Nanobody design against a bacterial adenylyltransferase

The nanobody covers a surface of helices, loops and strands, mixing hydrophobic side chains with polar and charged ones. This surface belongs to a probable nicotinate-nucleotide adenylyltransferase from bacteria. All structures and binding outcomes here are computed rather than measured in a laboratory.

Target sequence: MMKKIGLLGGTFDPVHNGHLIICEYLRDELNLDEIWFIPARIHPLKDNTGISDPEHRLNMLRQAVSDNEYFKVSEIEISREGVSYTVDTLKELHRVYRDISPQFYYFIGMDNVNDLSRWKEPWQILKSCQVVAFGRPGFEPESSVAAFLPSIKFVHTPLLEISSTLIRNRVRDGHSVKYLVPETVRKYIAEQGLYLSAGK

Starting nanobody: QVQLVESGGGLVRPGGSLRLSCAASGSNVRLEEMGWYRQAPGKQRELVARISFGGKPDYADSVKGRFTISRDNAKNAVYLQMNSLKPEDTAVYYCNAEPSSILDNDYWGQGTQVTVSS

In silico complex, binder last:
Amino acid sequence: MMKKIGLLGGTFDPVHNGHLIICEYLRDELNLDEIWFIPARIHPLKDNTGISDPEHRLNMLRQAVSDNEYFKVSEIEISREGVSYTVDTLKELHRVYRDISPQFYYFIGMDNVNDLSRWKEPWQILKSCQVVAFGRPGFEPESSVAAFLPSIKFVHTPLLEISSTLIRNRVRDGHSVKYLVPETVRKYIAEQGLYLSAGK
Amino acid sequence: QVQLVESGGGLVRPGGSLRLSCAASGSNVRLEEMGWYRQAPGKQRELVARISFGGKPDYADSVKGRFTISRDNAKNAVYLQMNSLKPEDTAVYYCNAEPSSILDNDYWGQGTQVTVSS
């Protein structure tokens, strides 16, 4: 009764088609049962006028994934106070969902692999899930992460230069985001008046 | 991984000028936005100015008309010309960059001190 579950963390401000395309590609490539999108609680290092309320990000995410039966949203990090570290999220996910014997696949970009040595308890993360580094093969590993590489699965995926920052800037500047985000998200942004101020 | 290095901070009298510079290295990914934030003691880090890849600037109200942000996309560099400086502008100024990637992450410099002494 083991379930293979892909995990994508992020602020999702907003969720966009880059997220959806890569997650569906990885779901299919790795033959996963589900993908869980895990929105982060807002970090206090910046002026918080530049990031949407958690409810806006959750609403957009739920609408964005509603037409894919394999995509789910987890509120586990938003429900926790303070900064969520990946290792703590994985521990809580294993505890809450022990009944399905989950096998987690945690997605990172290949350009973030060299950051792993600076994450909280990186060896515990590698024990708790299969880390999947997606994107273009051929990044240059630093010595600080060389010992981690045998435990990481590398997957070549389409390369997309779509970001939430691009989308927020286009909305603020009066440019179209059609096809960069799902239509439901585009309408939500317009109806709620999101991203019209320079509060970042 | 992107590394941001700031320069140009220092001590200046009220009414004076400073020019801050920040260069990004270590990434071929387009930087969608670059900007400057500042943090005075006991206060939260706040936006000063930001500029998109296309060169469209945005300023905090407190600095409009006095500060000018610009960028050089070929060098991955951002600049802040600060004129008519006031004691209220005293803070650590941080360079910020946001890449065009599907994972949302910011890069920050170590900060440079600007002190406006009356």

Residues are numbered sequentially along each chain, not by an antibody scheme. Each round makes one or two swaps in the binding loops (CDRs) of the incumbent, the best nanobody so far.

1. Q: What do Lys56→Thr in CDR2 and Glu98→Arg in CDR3 do together? A: Computed binding goes down sharply. Lys56 and Glu98 form salt bridges with target Asp173 and Arg168, respectively, whereas the variant cannot be placed reliably. Threonine drops one charge and arginine reverses the other, so either could be responsible.

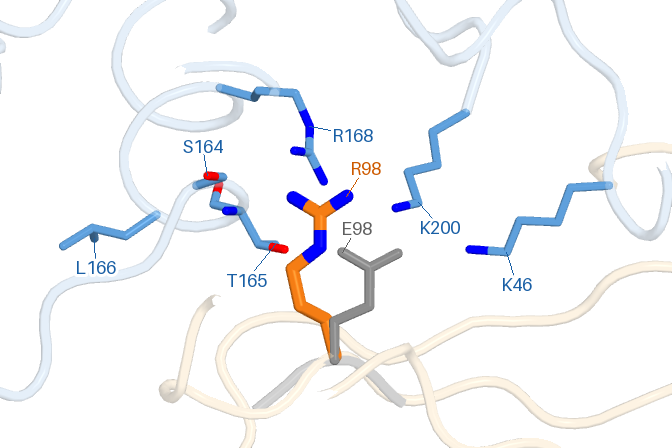
Glu98→Arg overlaid on the earlier pose, with the old side chain gray, the new one orange and target residues, including Thr165 and Arg168, blue. These views use one predicted model apiece and draw its polar contacts as dashes; the text counts only contacts that most of the models share.

2. Q: How does Lys56→Asp fare alone? A: It gives a far poorer predicted binder, with no dependable pose. A negative side chain replaces the positive partner of target Asp173, probably turning attraction into repulsion.

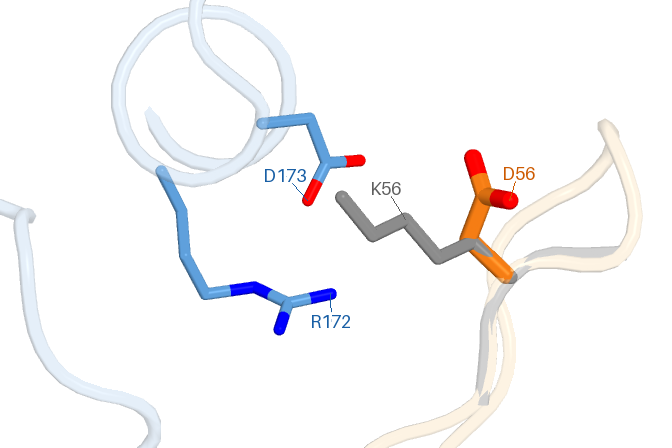
Lys56→Asp overlaid on the earlier pose, beside target Arg172 and Asp173.

3. Q: What follows from Ile102→Thr in CDR3? A: The swap is predicted to destabilize the complex greatly. Isoleucine nestles against target His16, Gly18, Ile22 and Phe134, while its backbone hydrogen-bonds to His19 and Ile162. The variant's placement is uncertain, but threonine is plausibly too small and polar for this pocket.

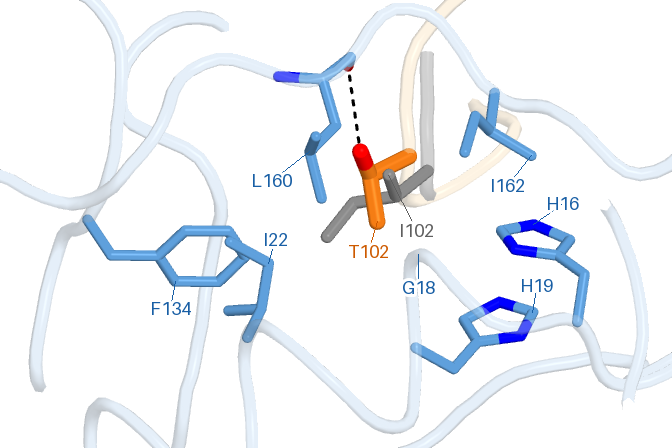
Ile102→Thr among target His16, Gly18, Ile22 and Phe134.

4. Q: What about Phe53→Tyr in CDR2? A: The variant is a better predicted binder and becomes the incumbent. Tyrosine adds a hydroxyl, but neither ring keeps a lasting contact with the target, so the contacts leave the gain unexplained.

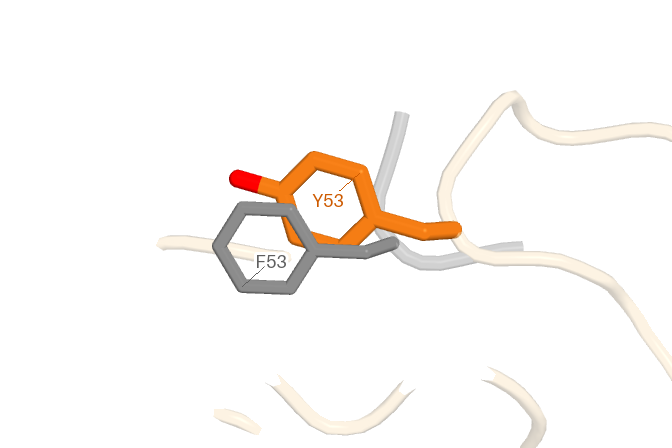
Phe53→Tyr, with no target residue near enough to draw.

5. Q: What happens with Arg50→Thr in CDR2 and Leu103→Ser in CDR3? A: The pair is far inferior by the score and yields no trustworthy pose. In the incumbent, Arg50 lies near the like-charged target Arg172, and Leu103 rests on target strand residues Leu8, Ile108 and Phe134. Losing that hydrophobic packing seems the likelier cause, though neither swap is tested alone.

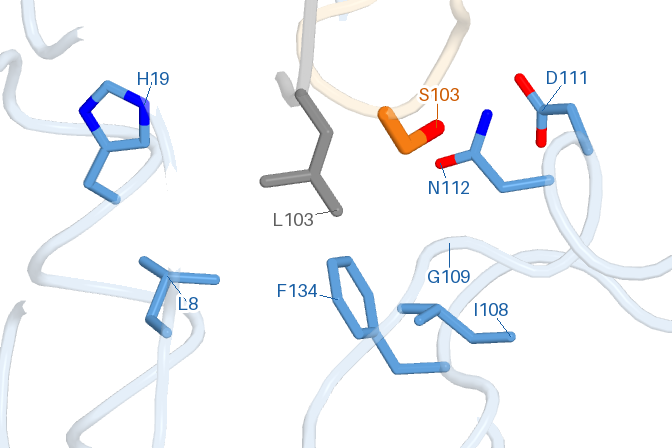
Leu103→Ser overlaid on the earlier pose, near target Leu8, Ile108 and Phe134.

6. Q: How do Gly54→Arg in CDR2 and Asp106→Thr in CDR3 fare? A: Computed binding goes up, and both are carried forward. Where glycine has no regular partner, Arg54 leans on target His175, despite the nearby positive Arg170. Thr106 sits against target Lys46, which aspartate only grazes, and binder Glu33 gains contact with target Thr165. Added packing may explain the gain, but the credit cannot be divided.

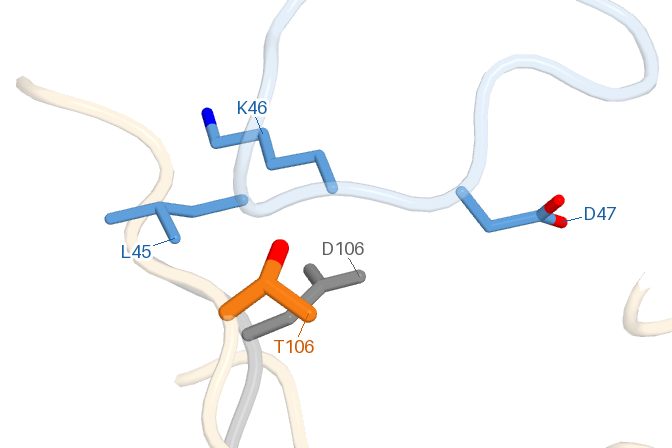
Asp106→Thr beside target Leu45, Lys46 and Asp47.

7. Q: What does Asn28→Asp do in CDR1? A: It makes a poorer predicted binder. Asparagine lies against target Arg136, while aspartate scarcely reaches it despite the complementary charge. Binder Glu33 also loses its packing with target Thr165 and its hydrogen bond to Asn169, which may contribute.

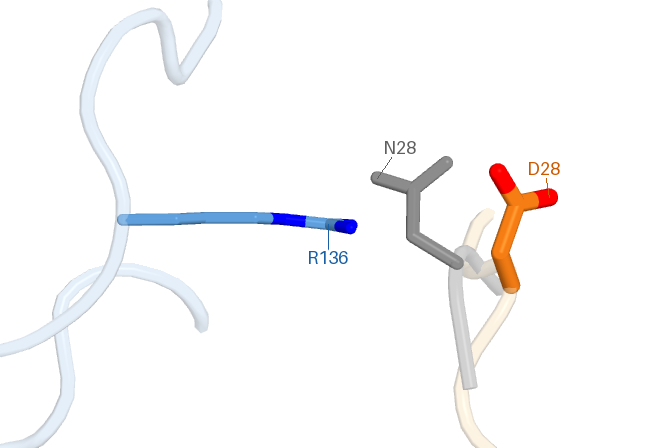
Asn28→Asp beside target Arg136.

8. Q: What comes of Val29→Arg in CDR1? A: Computed binding goes down. Valine's contact with target Glu161 gives way to a salt bridge with Asp111, at the price of approaching the positive Arg136. The backbone of binder Glu32 gains a hydrogen bond to target Asn169, but binder Glu33 lets go of Thr165 and Asn169. The costs apparently outweigh the new bonds.

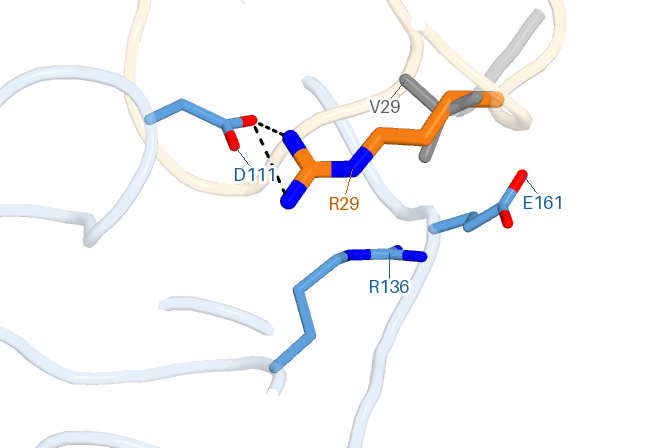
Val29→Arg with target Asp111, Arg136 and Glu161.

9. Q: How does Asn28→Ser fare? A: It is far inferior by the score. Serine keeps no steady hold on target Arg136, and the nanobody shifts, parting binder Val29 from target Glu161 and breaking binder Glu33's hydrogen bond to target Asn169. Serine may be too short to brace this loop.

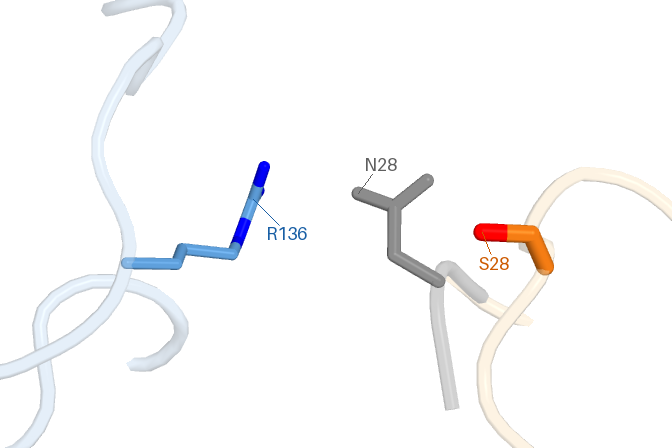
Asn28→Ser beside target Arg136.

10. Q: What about Asn28→Gln? A: Computed binding stays about level, and the incumbent remains. Glutamine only brushes target Arg136, and binder Arg54 leaves target His175. Since aspartate also loosens the Arg136 contact yet fares worse, retaining a neutral amide may matter more than that contact.

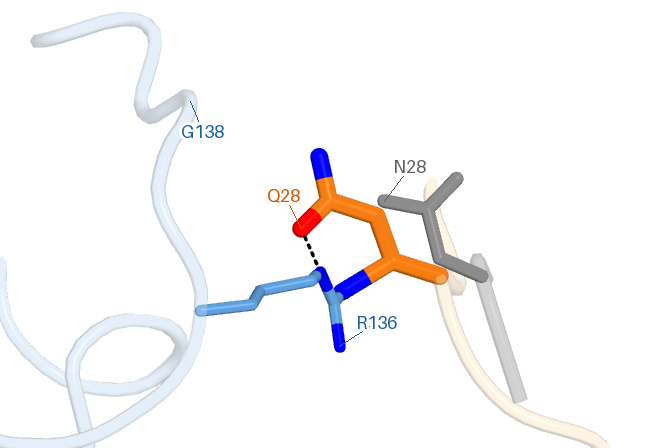
Asn28→Gln near target Arg136 and Gly138.

11. Q: What do Ser100→Arg and Ser101→Thr do in CDR3? A: They are predicted to destabilize the complex severely, leaving its arrangement unclear. Ser100 hydrogen-bonds to the backbone of target Glu161, and Ser101 skims target Asp111, Ile162 and Ser163. Larger side chains may not fit here, though either swap could be to blame.

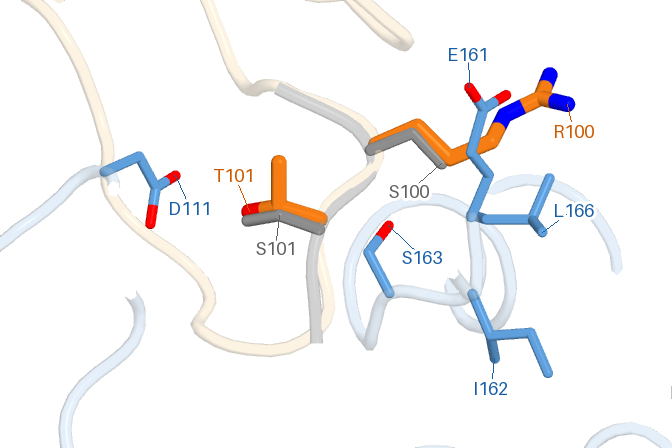
Ser100→Arg and Ser101→Thr near target Asp111, Glu161, Ile162 and Ser163.

12. Q: What follows from Tyr107→Val in CDR3? A: The result is a much poorer predicted binder that cannot be positioned with confidence. Tyrosine's faint contacts with target Asp111, Asn112 and Asp115 hardly explain so large a loss. Its ring might instead support the loop's shape.

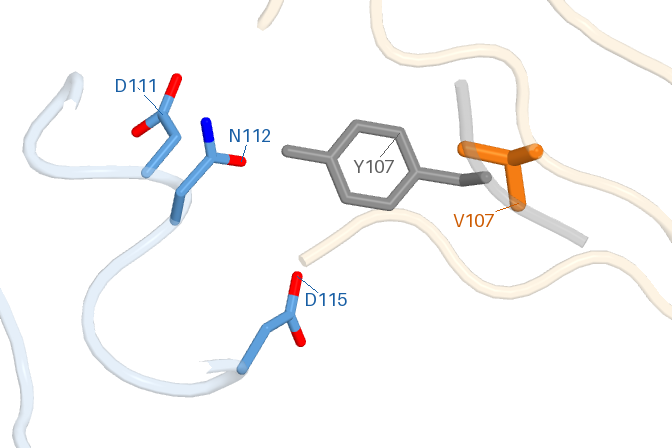
Tyr107→Val near target Asp111, Asn112 and Asp115.

13. Q: How do Val29→Gln in CDR1 and Asn105→Leu in CDR3 fare? A: The variant is roughly equal by the score and is not kept. Gln29 trades valine's packing on target Glu161 for glancing contact with Asp111 and Arg136. Leu105 loses asparagine's hydrogen bond to target Asn112, merely grazing it and Asp111. Binder Glu33 leaves target Thr165, while binder Ile102 gains a backbone hydrogen bond to target His16, so opposing effects may cancel.

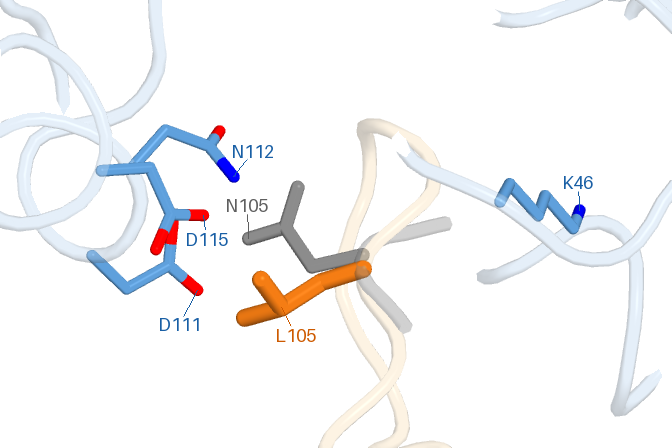
Asn105→Leu near target Lys46, Asp111 and Asn112.

14. Q: What happens with Asn28→Arg and Lys56→Glu? A: Computed binding goes down steeply, and no reliable pose emerges. The swaps place like charges where the old residues meet target Arg136 and Asp173. Round 2 suggests that reversing the charge at 56 could suffice, leaving the effect of Arg28 unknown.

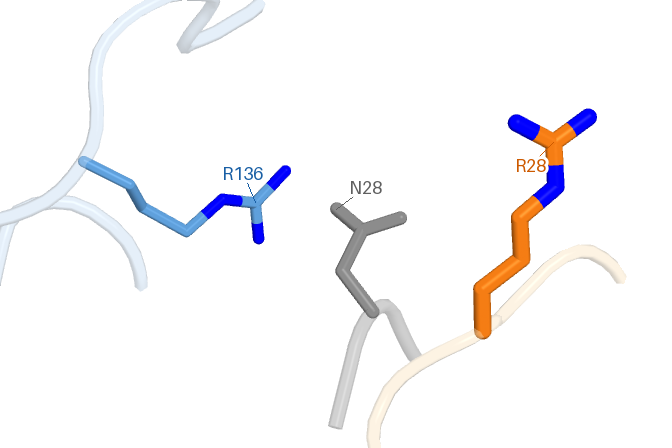
Asn28→Arg overlaid on the earlier pose, beside target Arg136.

15. Q: What comes of Glu33→Arg in CDR1 and Ile102→Arg in CDR3? A: The pair is greatly inferior by the score, with no settled placement. In the incumbent, Glu33 engages target Thr165 and Asn169, and Ile102 fits among target Gly18, His19, Ile22 and Leu160. A long, charged arginine probably suits that pocket badly, although the two effects are not separated.

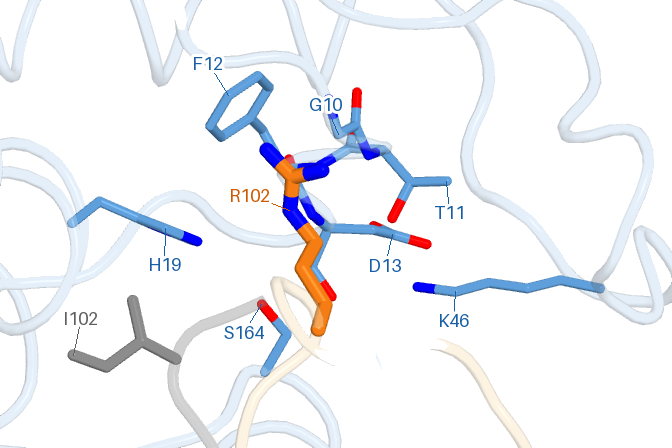
Ile102→Arg overlaid on the earlier pose, near target Phe12, Asp13 and His19.

16. Q: What does Pro99→Asp do in CDR3? A: It is predicted to stabilize the complex and is kept. Proline lightly touches target Ser163, whereas aspartate sits near the like-charged Asp111, which does not explain a gain. Binder Ser100 now hydrogen-bonds to the side chain of target Glu161 instead of its backbone, and binder Ile102 exchanges a backbone hydrogen bond with target Ile162 for one with His16. Removing the rigid proline may let the loop settle differently.

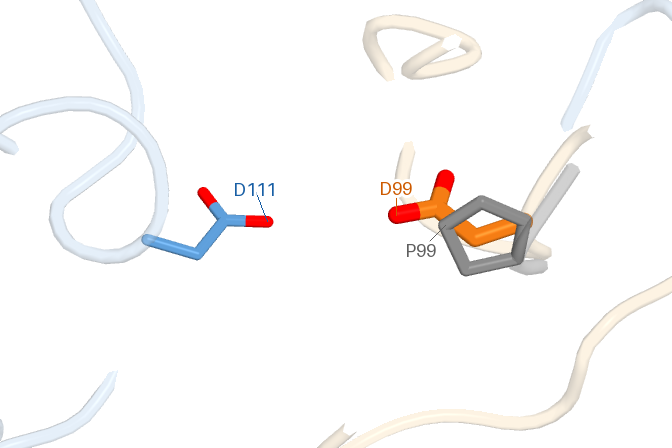
Pro99→Asp beside target Asp111.

The best design carries Phe53→Tyr, Gly54→Arg, Pro99→Asp and Asp106→Thr. It is a far better predicted binder than the starting nanobody, although confidence in its modelled interface is only moderate.

Final nanobody: QVQLVESGGGLVRPGGSLRLSCAASGSNVRLEEMGWYRQAPGKQRELVARISYRGKPDYADSVKGRFTISRDNAKNAVYLQMNSLKPEDTAVYYCNAEDSSILDNTYWGQGTQVTVSS

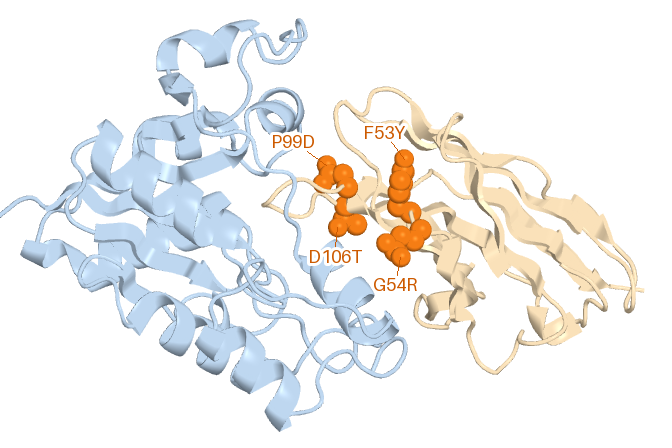
The whole final complex, with the target pale blue, the binder pale orange and the side chains that differ from the start as orange spheres.

The predictions favor a CDR3 with hydrophobic side chains at 102 and 103, where isoleucine meets target Ile22 and Phe134 and leucine covers the strands. Polar contacts surround them: binder Glu98 pairs with target Arg168, a small Ser100 bonds to target Glu161, and binder Asp104 bonds to the target backbone at Ser164 and Thr165.

Elsewhere on the binder, they favor a positive Lys56 facing target Asp173, a neutral amide at 28, and Glu32 and Glu33 along the target helix bearing Thr165. Tyrosines at 53 and 107 and aspartate at 99 are preferred for reasons their own contacts do not reveal, while Arg54 and Thr106 are supported only as a pair.

They disfavor an acid at 56, polar replacements at 102 and probably 103, serine or aspartate at 28, valine at 107, and added bulk across 100 and 101. Arginine at 29 also lowers computed binding despite its new salt bridge, so a charge needs weighing against all its neighbours and the contacts it displaces.